# Mutating an antibody against a PadR family regulator

The target was a DNA-binding PadR family transcriptional regulator from Streptosporangiales.

Target sequence: MTDQMLSVLSVLLVCAGSEKGRYGQAIAAATALRTGTVYPILIRFERAGWVTSRWEERDDPSESRDSGALRKYYKLTPEGRERARDALTRREEELAKAVSSLRLVLPPGSVLGQ

Starting antibody Fv, with each chain numbered sequentially: VH: QVQLVQSGAEVKKPGSSVKVSCKASGGSIRNSAVSWVRQAPGQGLEWMGWIIPILDADNYAQKFQGRVIITADESSNTAYMELNSLKSEDTAVYYCAKREGPFKITASRLERPILEIWGQGTMVTVSS VL: DIVLTQTPLSLPVSLGDQASISCRSSQSIPNSFFLSSLHWYLQKPGQSPKLLIYKASNRASGVPDRFSGSGSGTDFTLKISRVEAEDLGVYFCSQGDEQLRTTFGAGTKLELK

Predicted complex (target, then binder):
Amino acid sequence: MTDQMLSVLSVLLVCAGSEKGRYGQAIAAATALRTGTVYPILIRFERAGWVTSRWEERDDPSESRDSGALRKYYKLTPEGRERARDALTRREEELAKAVSSLRLVLPPGSVLGQ
Amino acid sequence: QVQLVQSGAEVKKPGSSVKVSCKASGGSIRNSAVSWVRQAPGQGLEWMGWIIPILDADNYAQKFQGRVIITADESSNTAYMELNSLKSEDTAVYYCAKREGPFKITASRLERPILEIWGQGTMVTVSS
Amino acid sequence: DIVLTQTPLSLPVSLGDQASISCRSSQSIPNSFFLSSLHWYLQKPGQSPKLLIYKASNRASGVPDRFSGSGSGTDFTLKISRVEAEDLGVYFCSQGDEQLRTTFGAGTKLELK
């Protein structure tokens, strides 16, 4: 799983408590990815059953906006939530191992970024 | 050198609403996760919710769902917390707080909250 | 929902004493570098809370080395090797989840005998 895919999963997981989900432009902004990168990832996740999508409803006052373009909202399915946690945990373990290797070769008191 | 400066103390009657502001300087609120935390007199800290403007997203603690609205105005670099239907139990100091630096989504970690920068607090007193 | 239980709730000390504060989590908190979310805050009288220890054992900037944090899983400890007057106040542990929600312990008041 690529870093870009994991970044998209991270956004979806942060917002997993929202029934509304998150639209693609917000995901792109938060991950600093282009929409041309984000949408193929979301399509792949939807095909895998990890994500569902729905269009914004123009006639719903709780969702209506003045903008002309409708938003497509994405959210994790229950399976997608589990898979996201597993994938991000594995990535965290890989990075923790890499950080430990760096500390073995770095002077004491060296600080890695957050 | 990010600082959070909150609006002044307020005295409110039961049933009314309060809106506390939290202005950031030295950093953008757009890519921040801004949390609100309250503390009743002599009591502990109670997390109320957050806003992440770049995600166009918010999240609220169950206790406050339906009564609290957290918003942000990126043009003024200010977050707001509005608490409705005030009761005497809502008498508390209200804080905004965030992590140092921008909110980041990276493949290297699940983002976990840390509150490094705190506003000075806003006393809200609810009394008849 | 995760519950953080702090003990003791009140800790009377003399200046120069060693102090120890416990935080127990109702569920195991991940120990990996980026998922560790157990933090300690100090709130001095009349002030906002201030981050003291992050990720169980790391001192925040400007925090003296007489403060140390330890623990993993469900059991965490904050120690002060020699209490000074500026250390008096209320200590809170906290944790956060993957939806960035924060939970605080009830606090431990460090006060003079």

All structures and binding effects described here were inferred by computation, and none was observed in an experiment.

## VL: E to K at position 98

Predicted affinity fell when E was mutated to K at position 98, in CDR-L3. The glutamate had rested against target L13 and R85, forming a salt bridge with the arginine. Lysine still touched L13 but left R85, instead packing against target L88, hydrogen bonding to T89 and pairing with E92.

The antibody also shifted. It gained some contacts through VH, but VL S32, F33 and F34 all lost interactions with target E92. A positive charge probably suited the neighborhood of R85 poorly, and the starting design remained the parent sequence.

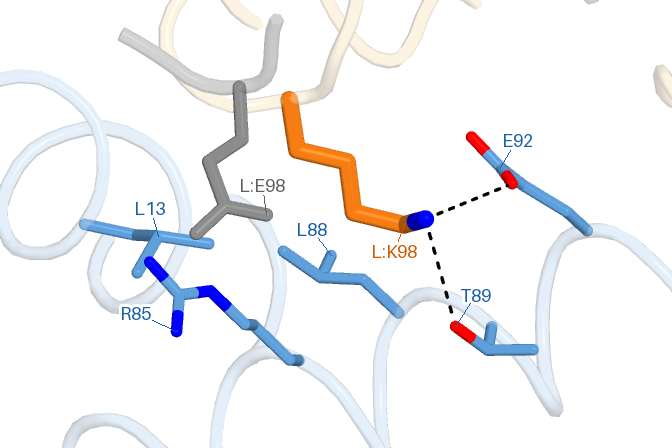
VL E to K at position 98, with the old side chain in gray, the new one in orange, and target L13, R85, L88, T89 and E92 in blue. These views use one predicted model apiece and draw its polar contacts as dashes; the text goes by what most predictions agree on, which may be fewer bonds.

## VH: T to D at position 106

In CDR-H3, T to D at position 106 was expected to help binding. Both threonine and aspartate only grazed target S7, so the local contacts did not explain the gain. Farther along the loop, VH L110 came to rest against target L95, which suggested that aspartate may have changed how the loop sat. This variant became the parent sequence.

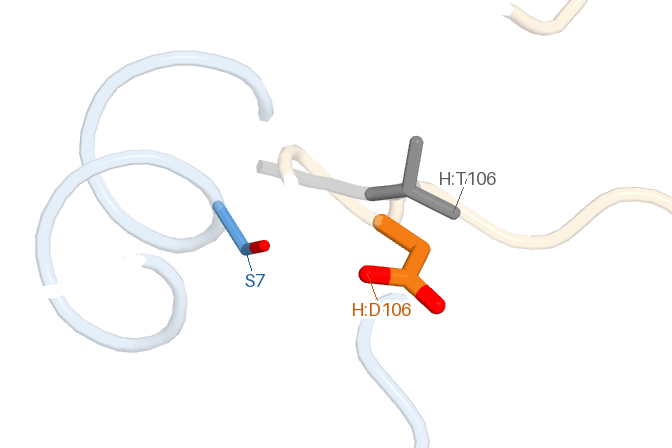
VH T to D at position 106, beside target S7.

## VL: G to I at position 96

Mutating G to I at position 96, in CDR-L3, left predicted affinity about where it was. Neither residue made lasting contact with the target. There was apparently room for a bulky, branched side chain but little for it to do, and the glycine stayed.

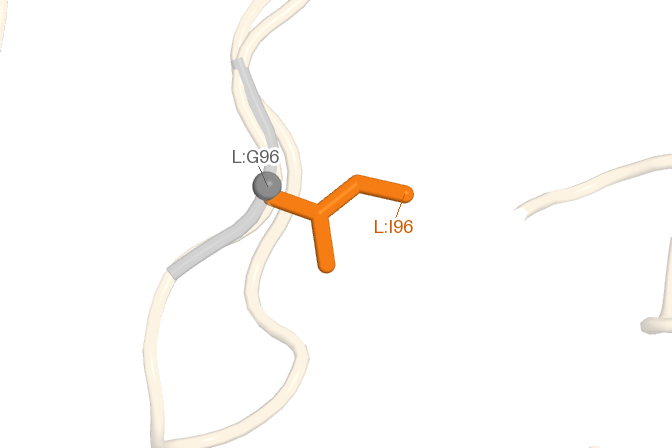
VL G to I at position 96, with no target residue near enough to show.

## VL: E to L at position 98

With E to L at position 98, predicted affinity fell sharply. Leucine lay against target L13 and R85 but could not form the glutamate's salt bridge. The antibody moved, and over in CDR-H2, VH D56 lost its hydrogen bond and packing with target Y23, along with its salt bridge to target R71.

Lysine and leucine had both removed the negative charge facing R85, and both disturbed the pose. That charge pair therefore seemed to help position the antibody in a way that nonpolar contact could not. The parent sequence kept its glutamate.

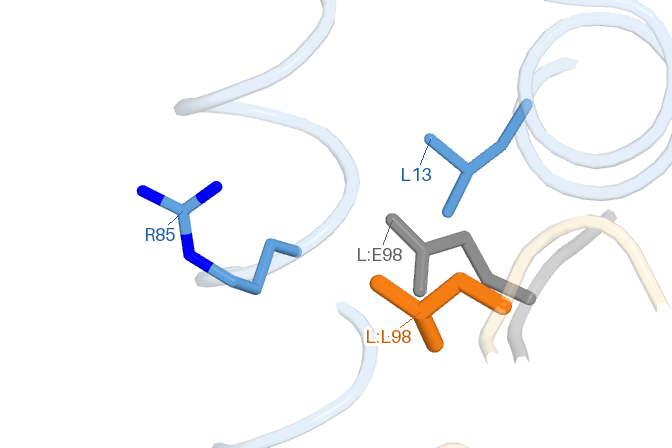
VL E to L at position 98, with target L13 and R85.

## VL: S to P at position 32

The CDR-L1 mutation S to P at position 32 was expected to hurt. Serine had donated a hydrogen bond to target E92, whereas proline, which has neither a hydroxyl nor a backbone NH, made no stable contact. Elsewhere, VH L55 came away from target A26, and VH D56 from target Y23. The missing donor was a plausible cause, though proline might also have distorted the loop. The mutation was dropped.

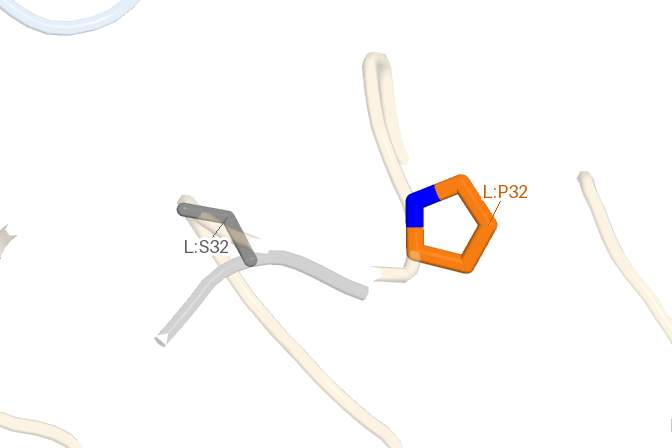
VL S to P at position 32, with the old binder overlaid on the new pose and no target residue close enough to draw.

## VH: L to R at position 115

Predicted affinity hardly moved with L to R at position 115. This CDR-H3 position did not engage the target with either residue, which may be why it tolerated a switch from hydrophobic to charged. A backbone hydrogen bond appeared between VH I105 and target S7 without any clear benefit, and the parent sequence was unchanged.

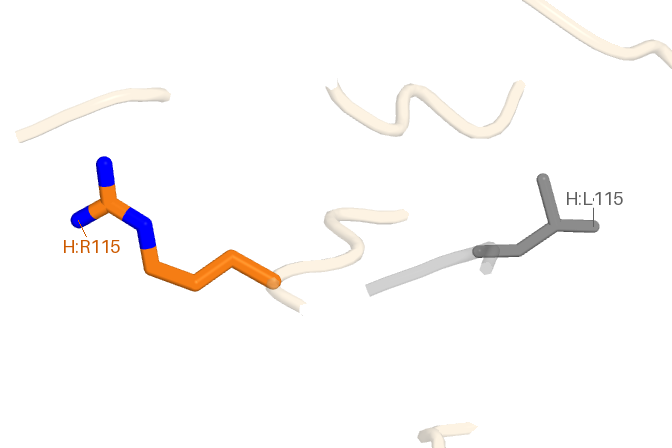
VH L to R at position 115, with the old binder laid over the new pose and no target residue in range.

## VH: N to D at position 59

N to D at position 59, in CDR-H2, was expected neither to help nor to hurt. Asparagine had only brushed target V14, and the similarly sized aspartate found no consistent partner, so little was at stake. VL L35 picked up contact with target L88, but the variant was not carried forward.

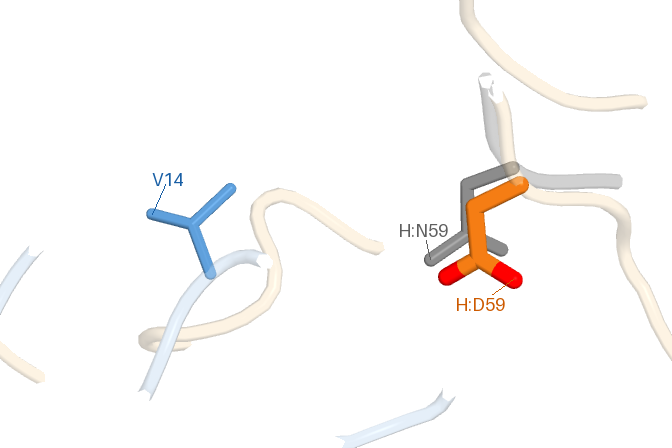
VH N to D at position 59, near target V14.

## VH: G to P at position 101

Predicted affinity rose after G to P at position 101, in CDR-H3. Neither residue held a contact with the target. VL L35 gained packing against target L88, but the same contact had appeared in the previous variant with no benefit, so it was an unconvincing explanation.

Glycine allows a backbone many shapes, while proline allows few. The mutation may thus have steadied the loop in a shape suited to the target, although the contacts could not establish this. It joined VH D106 in the parent sequence.

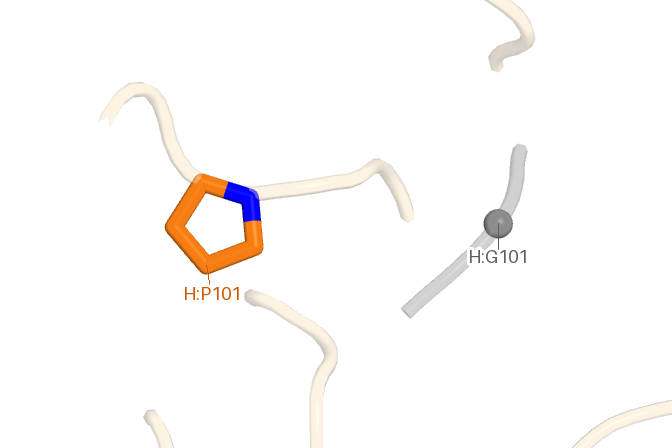
VH G to P at position 101, with the old binder superimposed on the new pose and no target residue near enough to show.

## VH: L to R at position 110

The variant with L to R at position 110 roughly matched the parent sequence in predicted affinity. This CDR-H3 leucine had lain against E92, L95 and A96 on a target helix, while arginine only skimmed target L112. VL L35 lost contact with target L88, and VH I105 gained a backbone hydrogen bond to target S7. Either the leucine's packing mattered less than it appeared to, or the changes offset each other. Leucine was retained.

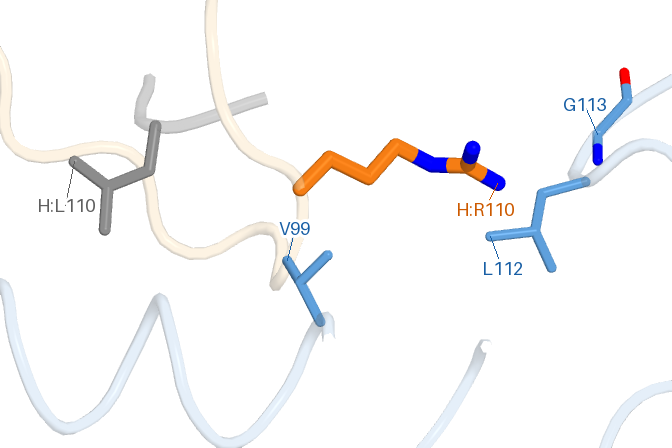
VH L to R at position 110, with target V99, L112 and G113 and the old binder overlaid on the new pose.

## VH: A to I at position 107

A to I at position 107, also in CDR-H3, made no real difference to predicted affinity. Alanine had scarcely reached target L95 and V99, and the larger isoleucine packed against both. The chemistry was well matched, yet the added hydrophobic contact brought no evident gain, and the parent sequence kept alanine.

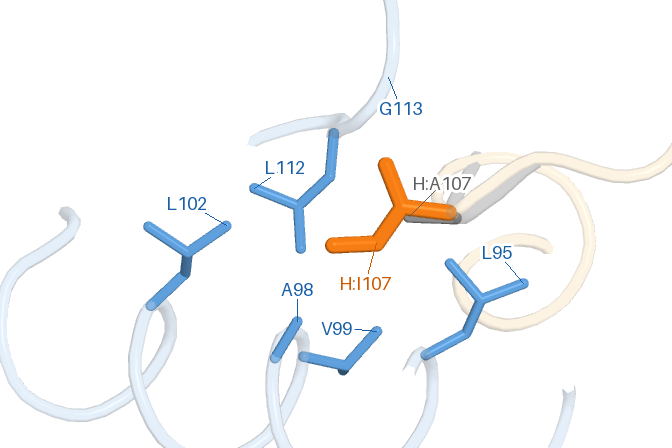
VH A to I at position 107, among target L95, A98, V99, L102, L112 and G113.

## VH: F to S at position 103

Changing F to S at position 103 lowered predicted affinity. In the parent sequence, this CDR-H3 phenylalanine nestled against target S10, V11, V14 and A30 and made a backbone hydrogen bond to S7. Serine kept none of this and merely grazed target V111.

The antibody repositioned, and VH I105 lost its packing against target D3, L6 and S7. New contacts from VH A57 to target R22 and from VL Q99 to target A16 did not compensate. Serine was probably too small and polar for this largely nonpolar patch, and it was not kept.

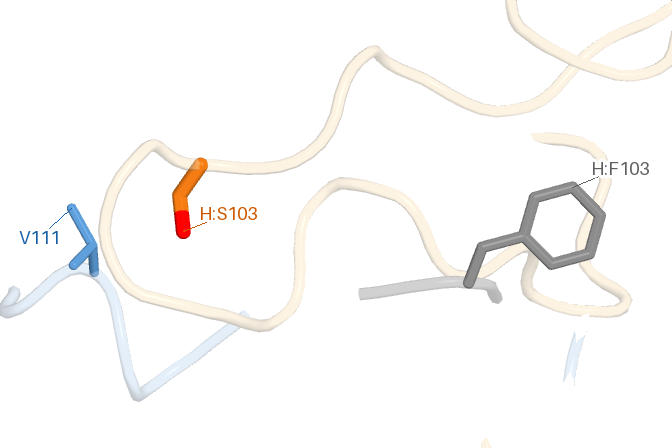
VH F to S at position 103, with target V111 and the old binder laid over the new pose.

## VH: S to V at position 108

Predicted affinity held steady with S to V at position 108. Neither side chain had a persistent target contact at this CDR-H3 site, so trading a hydroxyl for nonpolar bulk apparently mattered little. VL L35 slipped away from target L88, again at no clear cost. The parent sequence stayed as it was.

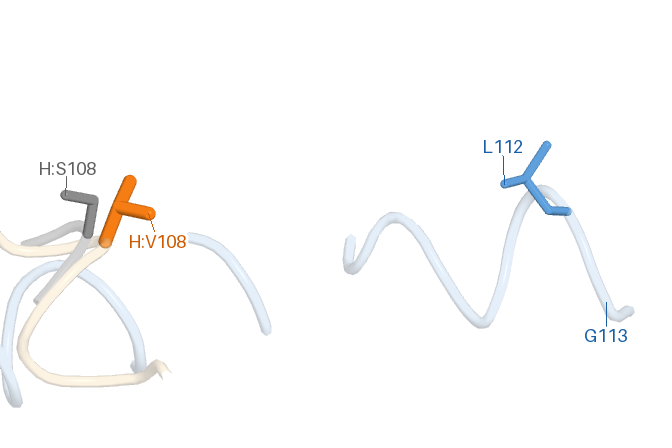
VH S to V at position 108, with target L112 and G113.

## VH: F to K at position 103

F to K at position 103 was expected to hurt binding. Lysine held none of the phenylalanine's contacts, and as the pose changed, VH I105 left target D3 and L6 while VH L55 left target A26. Length alone did not seem to replace the ring, perhaps because a charged tip is costly to bury beside valines and alanine. The variant was set aside.

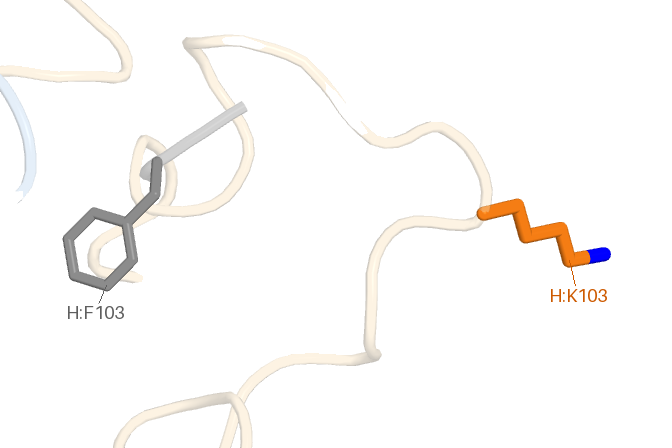
VH F to K at position 103, with the old binder superimposed on the new pose and no target residue in range.

## VH: F to N at position 103

Predicted affinity fell with F to N at position 103. Asparagine made no lasting contact with the patch the ring had covered, the antibody shifted, and VH I105 lost target D3, L6 and S7. Serine, lysine and asparagine differ in size and charge but are all polar, so their shared result suggested that a large hydrophobic group anchored this part of the loop. Phenylalanine stayed.

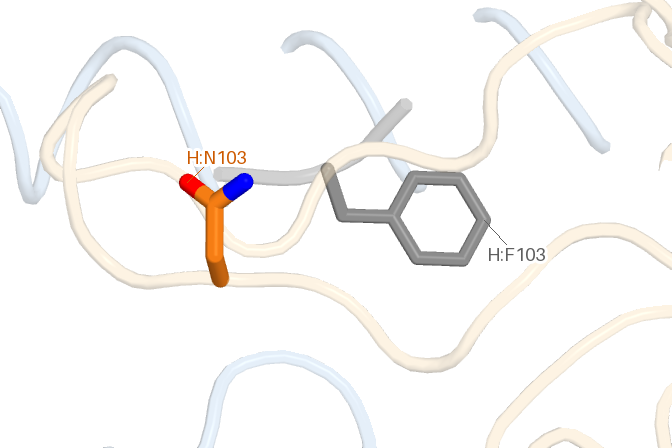
VH F to N at position 103, with the old binder overlaid on the new pose and no target residue close enough to draw.

## The final design

The best design carried T to D at position 106 and G to P at position 101, both in VH. Its predicted affinity was far above that of the starting antibody, and its interface was modelled with confidence.

Final sequence: VH: QVQLVQSGAEVKKPGSSVKVSCKASGGSIRNSAVSWVRQAPGQGLEWMGWIIPILDADNYAQKFQGRVIITADESSNTAYMELNSLKSEDTAVYYCAKREPPFKIDASRLERPILEIWGQGTMVTVSS VL: DIVLTQTPLSLPVSLGDQASISCRSSQSIPNSFFLSSLHWYLQKPGQSPKLLIYKASNRASGVPDRFSGSGSGTDFTLKISRVEAEDLGVYFCSQGDEQLRTTFGAGTKLELK

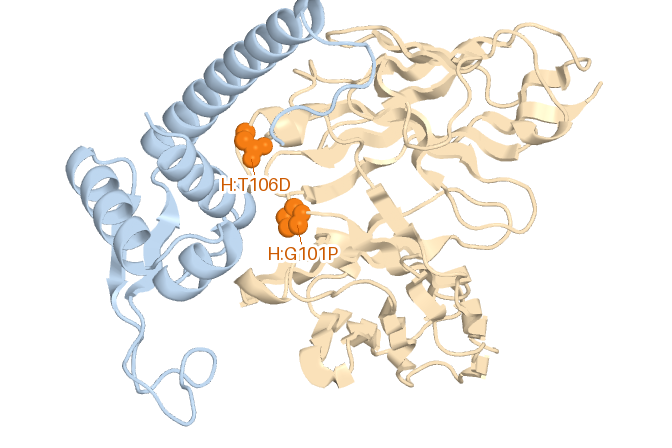
The whole final complex, with the target in pale blue, the binder in pale orange and the side chains that differ from the start as orange spheres.

## What this target wants from a binder

The predictions favored a large hydrophobic side chain at VH 103, where phenylalanine covered target S10, V11, V14 and A30. They also favored a negative charge at VL 98, facing target R85, and a hydrogen bond donor such as serine at VL 32, facing target E92.

Other positions supported the final interface but were never mutated, so their preferences were less certain. VH W50, I54 and L55 and VL L100 added nonpolar contact around target V11, V14, A29 and A30, and VH I105 lay against target D3, L6 and S7. Salt bridges joined VH D56 to target R71, VH E111 to target R103, and VL K55 to target E92.

The predicted gains came from proline at VH 101 and aspartate at VH 106, which made little or no target contact and may have acted through the shape of CDR-H3. Extra bulk at VH 107 or 108 brought no clear benefit. The changes to avoid, according to the predictions, were a polar or charged residue at VH 103, loss of the acid at VL 98, and proline at VL 32.